The target is a protein from Schleiferilactobacillus that contains a PTS EIIA type-2 domain. Its site consists mainly of helices near the end of the sequence shown, together with neighboring loops, and presents a mix of polar and hydrophobic side chains.

Target sequence: MNGMIVELRPVATTEYQTVLRSVGHFLAARQLAPTAEAFVQQVQPWPQNTASIMQQGIRVVTYAPPASADPRIVTAPLINELSFQRADRVPLWLVVVLVGQDSTRQPEFIQLVQRLTNPQAAQELHQLPPSLLTAAMRRMMVRDA

The binder is an antibody Fv, with heavy (HC) and light (LC) variable domains.

Starting design: VH: QVQLQESGPGLVKPSETLSLTCTVSGFSATGIVIHWVRQAPGKGLEWLGVILNSGIALYNTPFTSRLTISVDTSKNQFSLKLSSVTAADTAVYYCARLGQYGVNHWGQGTLVTVSS VL: EIVLTQSPDFQSVTPKEKVTITCRASQSVDIYLHWYQQKPDQSPKLLIKHASTLESGIPSRFSGSGSGTDFTLTINSLEAEDAATYYCQQEFDEDFTFGQGTKLEIK

Predicted complex (target, then binder):
Amino acid sequence: MNGMIVELRPVATTEYQTVLRSVGHFLAARQLAPTAEAFVQQVQPWPQNTASIMQQGIRVVTYAPPASADPRIVTAPLINELSFQRADRVPLWLVVVLVGQDSTRQPEFIQLVQRLTNPQAAQELHQLPPSLLTAAMRRMMVRDA
Amino acid sequence: QVQLQESGPGLVKPSETLSLTCTVSGFSATGIVIHWVRQAPGKGLEWLGVILNSGIALYNTPFTSRLTISVDTSKNQFSLKLSSVTAADTAVYYCARLGQYGVNHWGQGTLVTVSS
Amino acid sequence: EIVLTQSPDFQSVTPKEKVTITCRASQSVDIYLHWYQQKPDQSPKLLIKHASTLESGIPSRFSGSGSGTDFTLTINSLEAEDAATYYCQQEFDEDFTFGQGTKLEIK
Repeated sequence: MNGMIVELRPVATTEYQTVLRSVGHFLAARQLAPTAEAFVQQVQPWPQNTASIMQQGIRVVTYAPPASADPRIVTAPLINELSFQRADRVPLWLVVVLVGQDSTRQPEFIQLVQRLTNPQAAQELHQLPPSLLTAAMRRMMVRDA
Repeated sequence: QVQLQESGPGLVKPSETLSLTCTVSGFSATGIVIHWVRQAPGKGLEWLGVILNSGIALYNTPFTSRLTISVDTSKNQFSLKLSSVTAADTAVYYCARLGQYGVNHWGQGTLVTVSS
Repeated sequence: EIVLTQSPDFQSVTPKEKVTITCRASQSVDIYLHWYQQKPDQSPKLLIKHASTLESGIPSRFSGSGSGTDFTLTINSLEAEDAATYYCQQEFDEDFTFGQGTKLEIK
């Protein structure tokens, strides 16, 4: 069952703020944000259990559109040679934007964030090209057991 | 340093199920994402699908009804099953590690012939 | 389905020459195109990822360019060991496809 809207917005950059602006433009074009700047100013971090996710190079943030809209995820991988450096901490490579009026209570978002705390799951996602990344993310939001 | 080795039956009869394994050596299969690709004799490459250690498998659309890809991390093995085979499924089958960061690493390939 | 069409299908080349192989996609694949080399009876080997990024360990005589629908693989000074079949592959949509291949032979 595929009920969650999952969008893909790859960004060729190493800069987190550039990713946020690109997602902001994407949402503004779809009338989910009034401007990219408004989005960047209003985006909030996921409130808990993000340290292990951040260690794997992933940032999870939330955004509440001013008008009611169906929940969705914007998956924004960073496509850049330098962002793939190997170290004891993985550089930022993925920004996940959870769009909804009450994102921290959305079951699909909670499920996804919980699965992303598993370092192996994050490492496997990192090995996927963008199109398969969104397919895998969609599968991770579905409760199967 | 990662080594991938395909193995399978060599010959499969039409309408039966083709079964292959891909064994990872040199380190643990945990955290490794494996793709399956095939190449019919004298033809180009065809992507079949990919499997994550979580059990999530993503298939090329024409194969969704016939293809099952799985992983057994305790054995460092990946498996492919293709049901209802025909002569068109005759190919060299490769397991491969393809990704943004990973070393591009293909197994040697194993030929499977579908023939009566 | 995104169809990748390579040109030429076959080319006989002299060492030290510059060789150009093209790949045209039936629709835009942005930069999500890769190039592989396959020598006879061997597995494919990744050369170029994301249209223009050289894979680690690949000689600098190989380069890639393009975006959208038109892509080029260039070998600036051909070596005898470069005789092989070359494939482009797109990862823009969820159903990856490969080009039909371009075979290079040494004169």

Numbering runs sequentially along each chain rather than following an antibody scheme. Binder residues carry HC or LC, and all others belong to the target. Every structure and binding outcome here is computed, and none is an experimental measurement.

## Candidate 1: HC position 53

Serine in place of HC Asn53, in CDR-H2, gives a predicted gain over the starting design. The asparagine lies against target Glu124 and hydrogen-bonds to it. Serine makes less contact but keeps a hydrogen bond, while its neighbor HC Ser54 gains one to the same glutamate. HC Val33 also reaches Leu128, although LC Tyr32 loses touch with Pro10. The smaller side chain may let the loop settle more comfortably around Glu124. The mutation is carried forward.

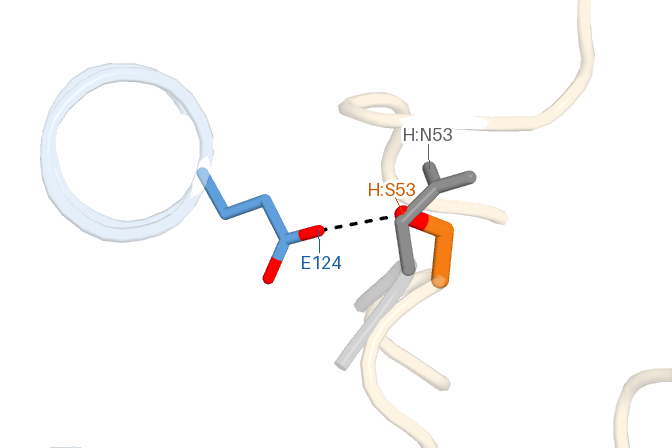
Serine (orange) in place of HC Asn53 (gray), with target Glu124 in blue. In every panel, a dashed line is a polar contact in that particular model; the description keeps to bonds found in a majority of the models.

## Candidate 2: HC positions 31 and 101, LC position 32

This candidate has aspartate in place of HC Gly31, arginine in place of HC Tyr101 and phenylalanine in place of LC Tyr32. Computed binding goes down relative to the best design so far.

In CDR-H1, the aspartate preserves glycine's backbone hydrogen bond to Gln127. In CDR-H3, where tyrosine rests on Phe84 in this model, arginine forms a salt bridge with Glu81 and hydrogen bonds to His126 and the Leu78 backbone. The phenylalanine in CDR-L1 keeps Pro130 and adds Pro10 and Ile79. However, HC Thr30 leaves Gln120, HC Val33 leaves Leu128, and HC Ser54 loses a backbone hydrogen bond to Glu124. These losses may outweigh the additions, but no single mutation can be blamed. None is kept.

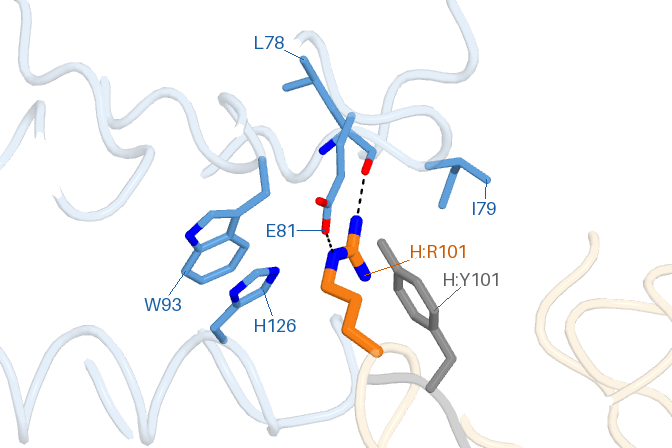
Arginine in place of HC Tyr101 near target Leu78, Glu81 and His126, with the earlier binder laid onto the new pose.

## Candidate 3: HC position 99

With leucine in place of HC Gly99, computed binding goes up. Glycine at this CDR-H3 position only grazes Gln127, whereas leucine packs against it. Glutamine has a polar tip, but its methylene groups offer a surface for a hydrophobic partner. Covering more of this residue plausibly explains the gain, even though HC Leu58 loses contact with Ala136. The leucine joins HC Ser53 in the best design so far.

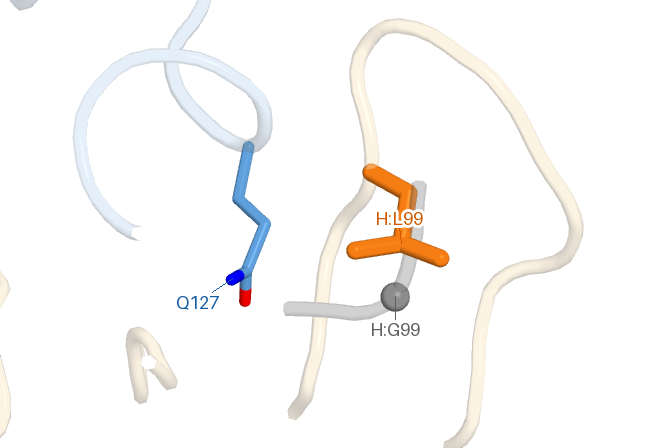
Leucine in place of HC Gly99, beside target Gln127.

## Candidate 4: HC position 52

Glycine in place of HC Leu52 brings a large predicted loss. This CDR-H2 leucine lies across Glu124 and Leu128, and glycine retains only a faint contact with Glu124. Removing the side chain probably leaves a gap over the hydrophobic Leu128, and may also loosen the loop. Leucine stays.

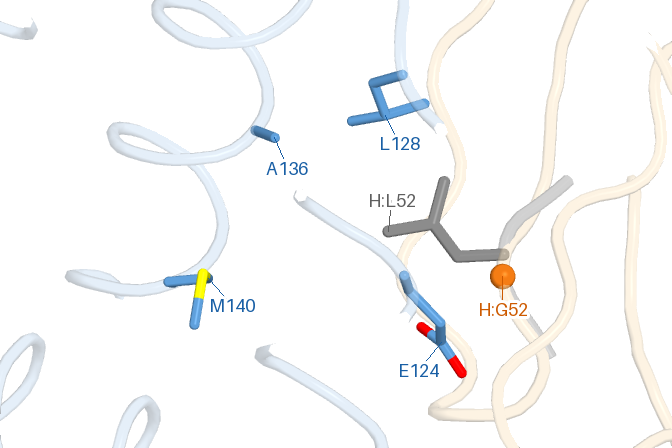
Glycine in place of HC Leu52, with target Glu124, Leu128, Ala136 and Met140.

## Candidate 5: HC position 101

Asparagine in place of HC Tyr101 leaves computed binding about the same. In the best design so far, the tyrosine sits against Glu81, Trp93 and His126 and hydrogen-bonds to the Leu78 backbone. Asparagine makes no lasting contact, while elsewhere HC Val50 picks up Leu128. The contacts do not readily explain why so much can be given up: a side chain that looks well engaged may contribute little overall. The mutation is not adopted.

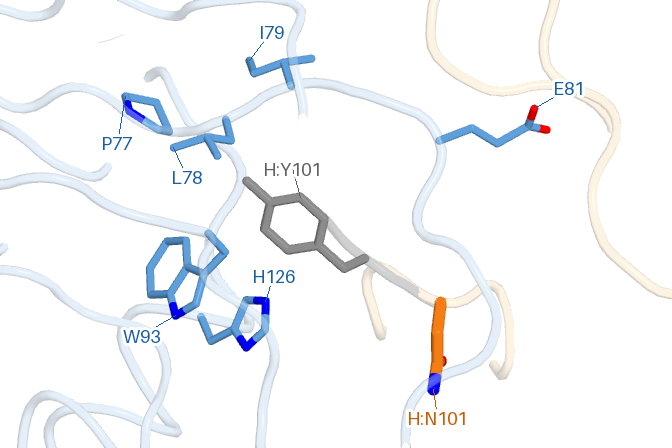
Asparagine in place of HC Tyr101, near target Leu78, Glu81, Trp93 and His126.

## Candidate 6: LC position 94

A candidate with serine in place of LC Glu94 comes out roughly level in the prediction. The glutamate, in CDR-L3, forms a salt bridge with Arg138, whereas serine merely brushes Ser131 and Leu132. The ion pair seems to be worth little, as is common when water can solvate both charges nearly as well. The best design so far is unchanged.

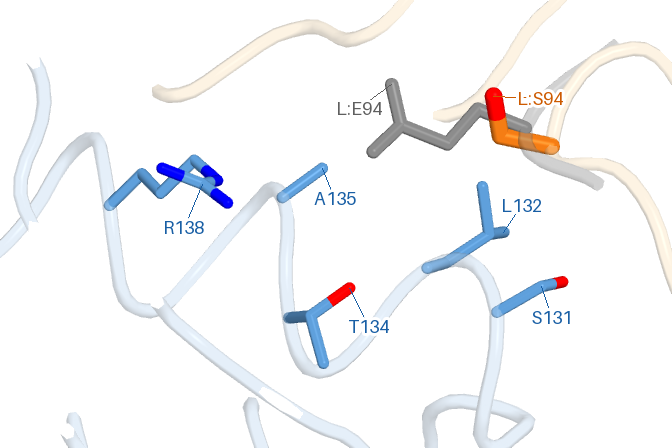
Serine in place of LC Glu94, near target Ser131, Leu132 and Arg138.

## Candidate 7: HC position 100

Valine in place of HC Gln100 makes no appreciable difference to predicted binding. The CDR-H3 glutamine skims the stretch from His126 to Pro130. Valine sits more firmly on Leu128 and Pro129, and contacts appear between LC Ile31 and Ile79 and between LC Glu94 and Ser131. Why this extra packing brings no benefit is unclear. Glutamine is retained.

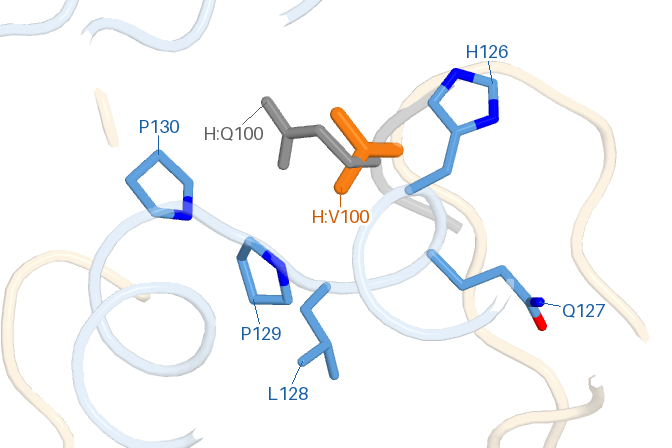
Valine in place of HC Gln100, alongside target His126 through Pro130.

## Candidate 8: HC position 56

With glutamine in place of HC Ile56, the design comes out far behind in the prediction. The isoleucine, in CDR-H2, presses against both Arg139 and Met140, while glutamine holds only Arg139. A flexible, polar amide is probably a poor substitute for a branched hydrocarbon next to methionine. Isoleucine remains.

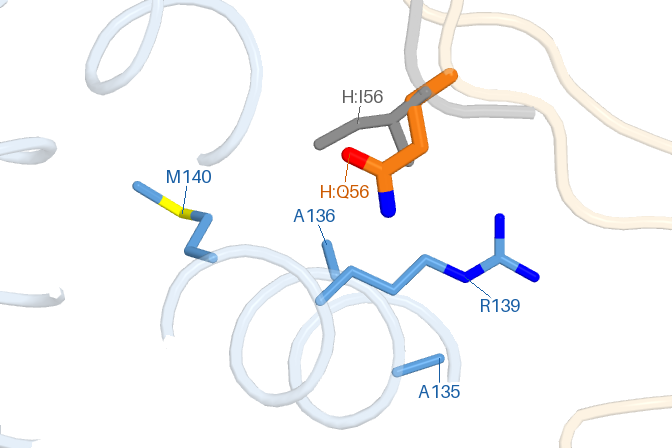
Glutamine in place of HC Ile56, with target Ala135, Ala136, Arg139 and Met140.

## Candidate 9: LC position 32

Computed binding holds about steady with asparagine in place of LC Tyr32. The tyrosine leans on Pro10, and the shorter asparagine finds no stable partner. Aromatic rings often pair well with proline, but this particular contact appears dispensable. The mutation is not carried forward.

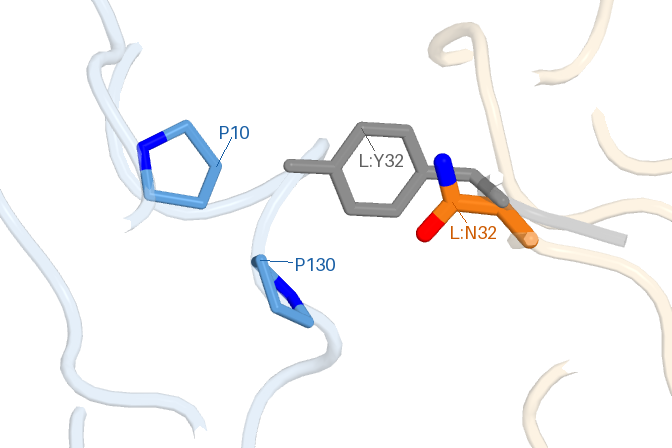
Asparagine in place of LC Tyr32, with target Pro10 and Pro130.

## Candidate 10: HC position 33

Glycine in place of HC Val33 sends computed binding sharply down. This CDR-H1 valine nestles among Glu124, Gln127 and Leu128 and makes a backbone hydrogen bond to Gln127. Glycine hardly reaches Gln127, and HC Leu99 loses its packing there too. Valine thus seems both to fill space and to support the surrounding interface, and it is kept.

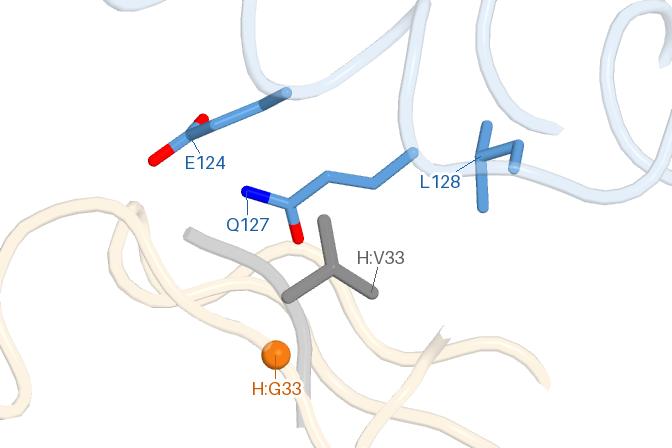
Glycine in place of HC Val33, facing target Glu124, Gln127 and Leu128.

## Candidate 11: HC positions 33 and 101, LC position 94

Histidine in place of HC Val33, isoleucine in place of HC Tyr101 and leucine in place of LC Glu94 together produce a large predicted loss. The original residues engage the patch around Gln127, the patch around Trp93, and Arg138, respectively. The variant cannot be placed reliably on the target, so its contacts are unknown. Since the other two positions tolerate earlier substitutions, a bulky histidine in valine's space is a reasonable suspect, though this candidate does not isolate it. All three mutations are set aside.

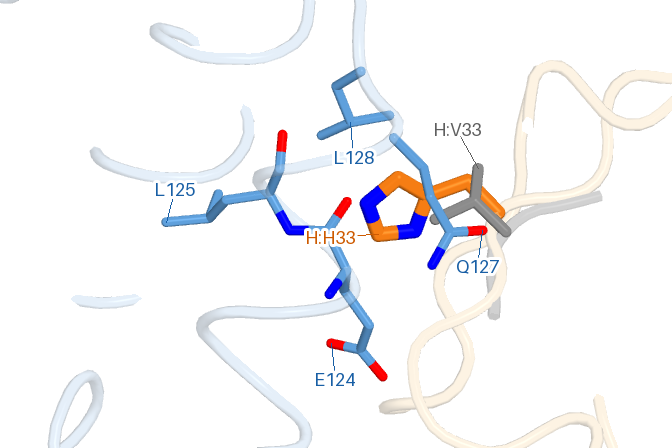
Histidine in place of HC Val33 near target Glu124, Leu125, Gln127 and Leu128, with the variant laid onto the earlier design's pose.

## Candidate 12: HC position 52

Serine in place of HC Leu52 comes out far behind in the prediction. Serine still contacts Glu124 and adds a hydrogen bond to it, and LC Ile31 reaches Ile79, but the leucine's contact with Leu128 disappears. Glycine gives up the same contact, which suggests that this position needs hydrophobic bulk and that a hydrogen bond cannot stand in for it. Leucine again stays.

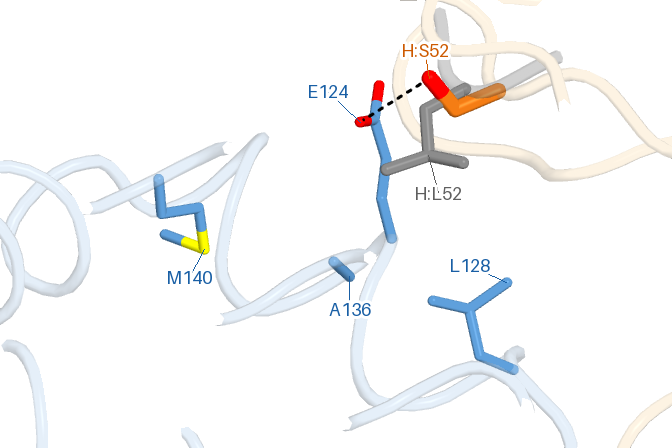
Serine in place of HC Leu52, with target Glu124, Leu128, Ala136 and Met140.

## Candidate 13: LC positions 32, 91 and 94

Methionine in place of LC Tyr32, threonine in place of LC Glu91 and threonine in place of LC Glu94 together yield a predicted gain. Methionine keeps the Pro10 contact and extends to Pro130. In CDR-L3, LC Thr91 preserves the backbone hydrogen bond to Ser131 but gives up packing against Pro129, and LC Thr94 trades the Arg138 salt bridge for contact with Leu132.

Uncharged side chains may suit this proline- and leucine-rich surface better than the glutamates do, although the credit belongs to the combination. All three enter the best design so far.

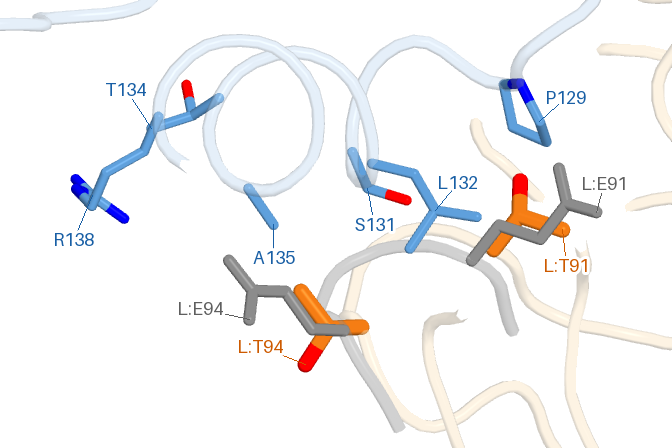
Threonines in place of LC Glu91 and LC Glu94, near target Pro129, Ser131, Leu132 and Arg138.

## Candidate 14: HC positions 57 and 97, LC position 96

With phenylalanine in place of HC Ala57, glutamine in place of HC Arg97 and leucine in place of LC Phe96, computed binding goes down. HC position 57, in CDR-H2, keeps its backbone hydrogen bond to Arg139, and HC position 97, in CDR-H3, remains at the fringe of Gln127. In CDR-L3, phenylalanine spans Pro129 and Leu132, whereas leucine covers only Leu132, with LC Thr91 taking up Pro129. HC Gln100 also loses a main-chain hydrogen bond with the Gln127 backbone. The missing ring or a shifted CDR-H3 could be responsible, but the effects cannot be separated. None of the mutations is kept.

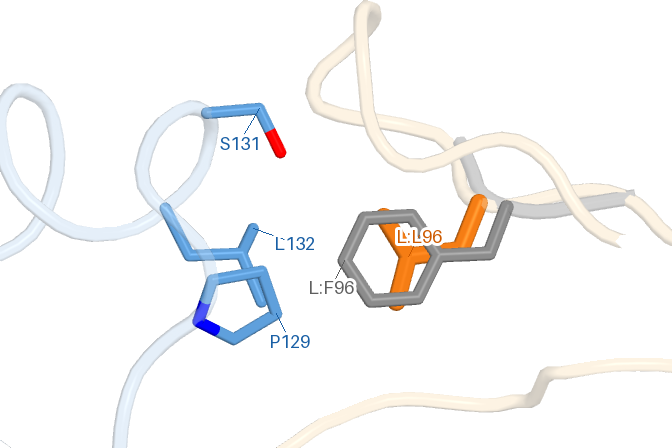
Leucine in place of LC Phe96, with target Pro129, Ser131 and Leu132.

## What the predictions favor

The best design overall is candidate 13, far ahead of the start in predicted binding and with a confidently modelled interface. It carries HC Ser53, HC Leu99, LC Met32, LC Thr91 and LC Thr94.

Final design: VH: QVQLQESGPGLVKPSETLSLTCTVSGFSATGIVIHWVRQAPGKGLEWLGVILSSGIALYNTPFTSRLTISVDTSKNQFSLKLSSVTAADTAVYYCARLLQYGVNHWGQGTLVTVSS VL: EIVLTQSPDFQSVTPKEKVTITCRASQSVDIMLHWYQQKPDQSPKLLIKHASTLESGIPSRFSGSGSGTDFTLTINSLEAEDAATYYCQQTFDTDFTFGQGTKLEIK

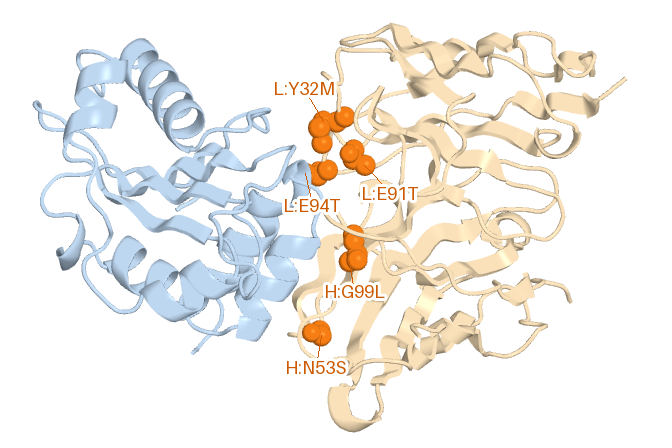
The final complex, with the target in pale blue, the binder in pale orange and the side chains that differ from the start as orange spheres.

Above all, the predictions favor aliphatic side chains against the helical site: HC Val33 and HC Leu52 over Glu124 and Leu128, HC Ile56 against Arg139 and Met140, and HC Leu99 on Gln127. Around this core, they favor a small hydrogen-bonding residue at HC position 53, facing Glu124, and the best design retains backbone hydrogen bonds to Gln127, Ser131 and Arg139. On the light chain, the uncharged set of LC Met32, LC Thr91 and LC Thr94 is preferred as a group, with LC Phe96 left in place over Pro129 and Leu132.

HC positions 100 and 101 and LC positions 32 and 94 look more forgiving, since each accepts a quite different side chain with little predicted change. The changes to avoid are shrinking HC Val33 or HC Leu52 and putting polar residues at HC positions 52 or 56. In these models, an added hydrogen bond or salt bridge does not make up for lost packing in the core.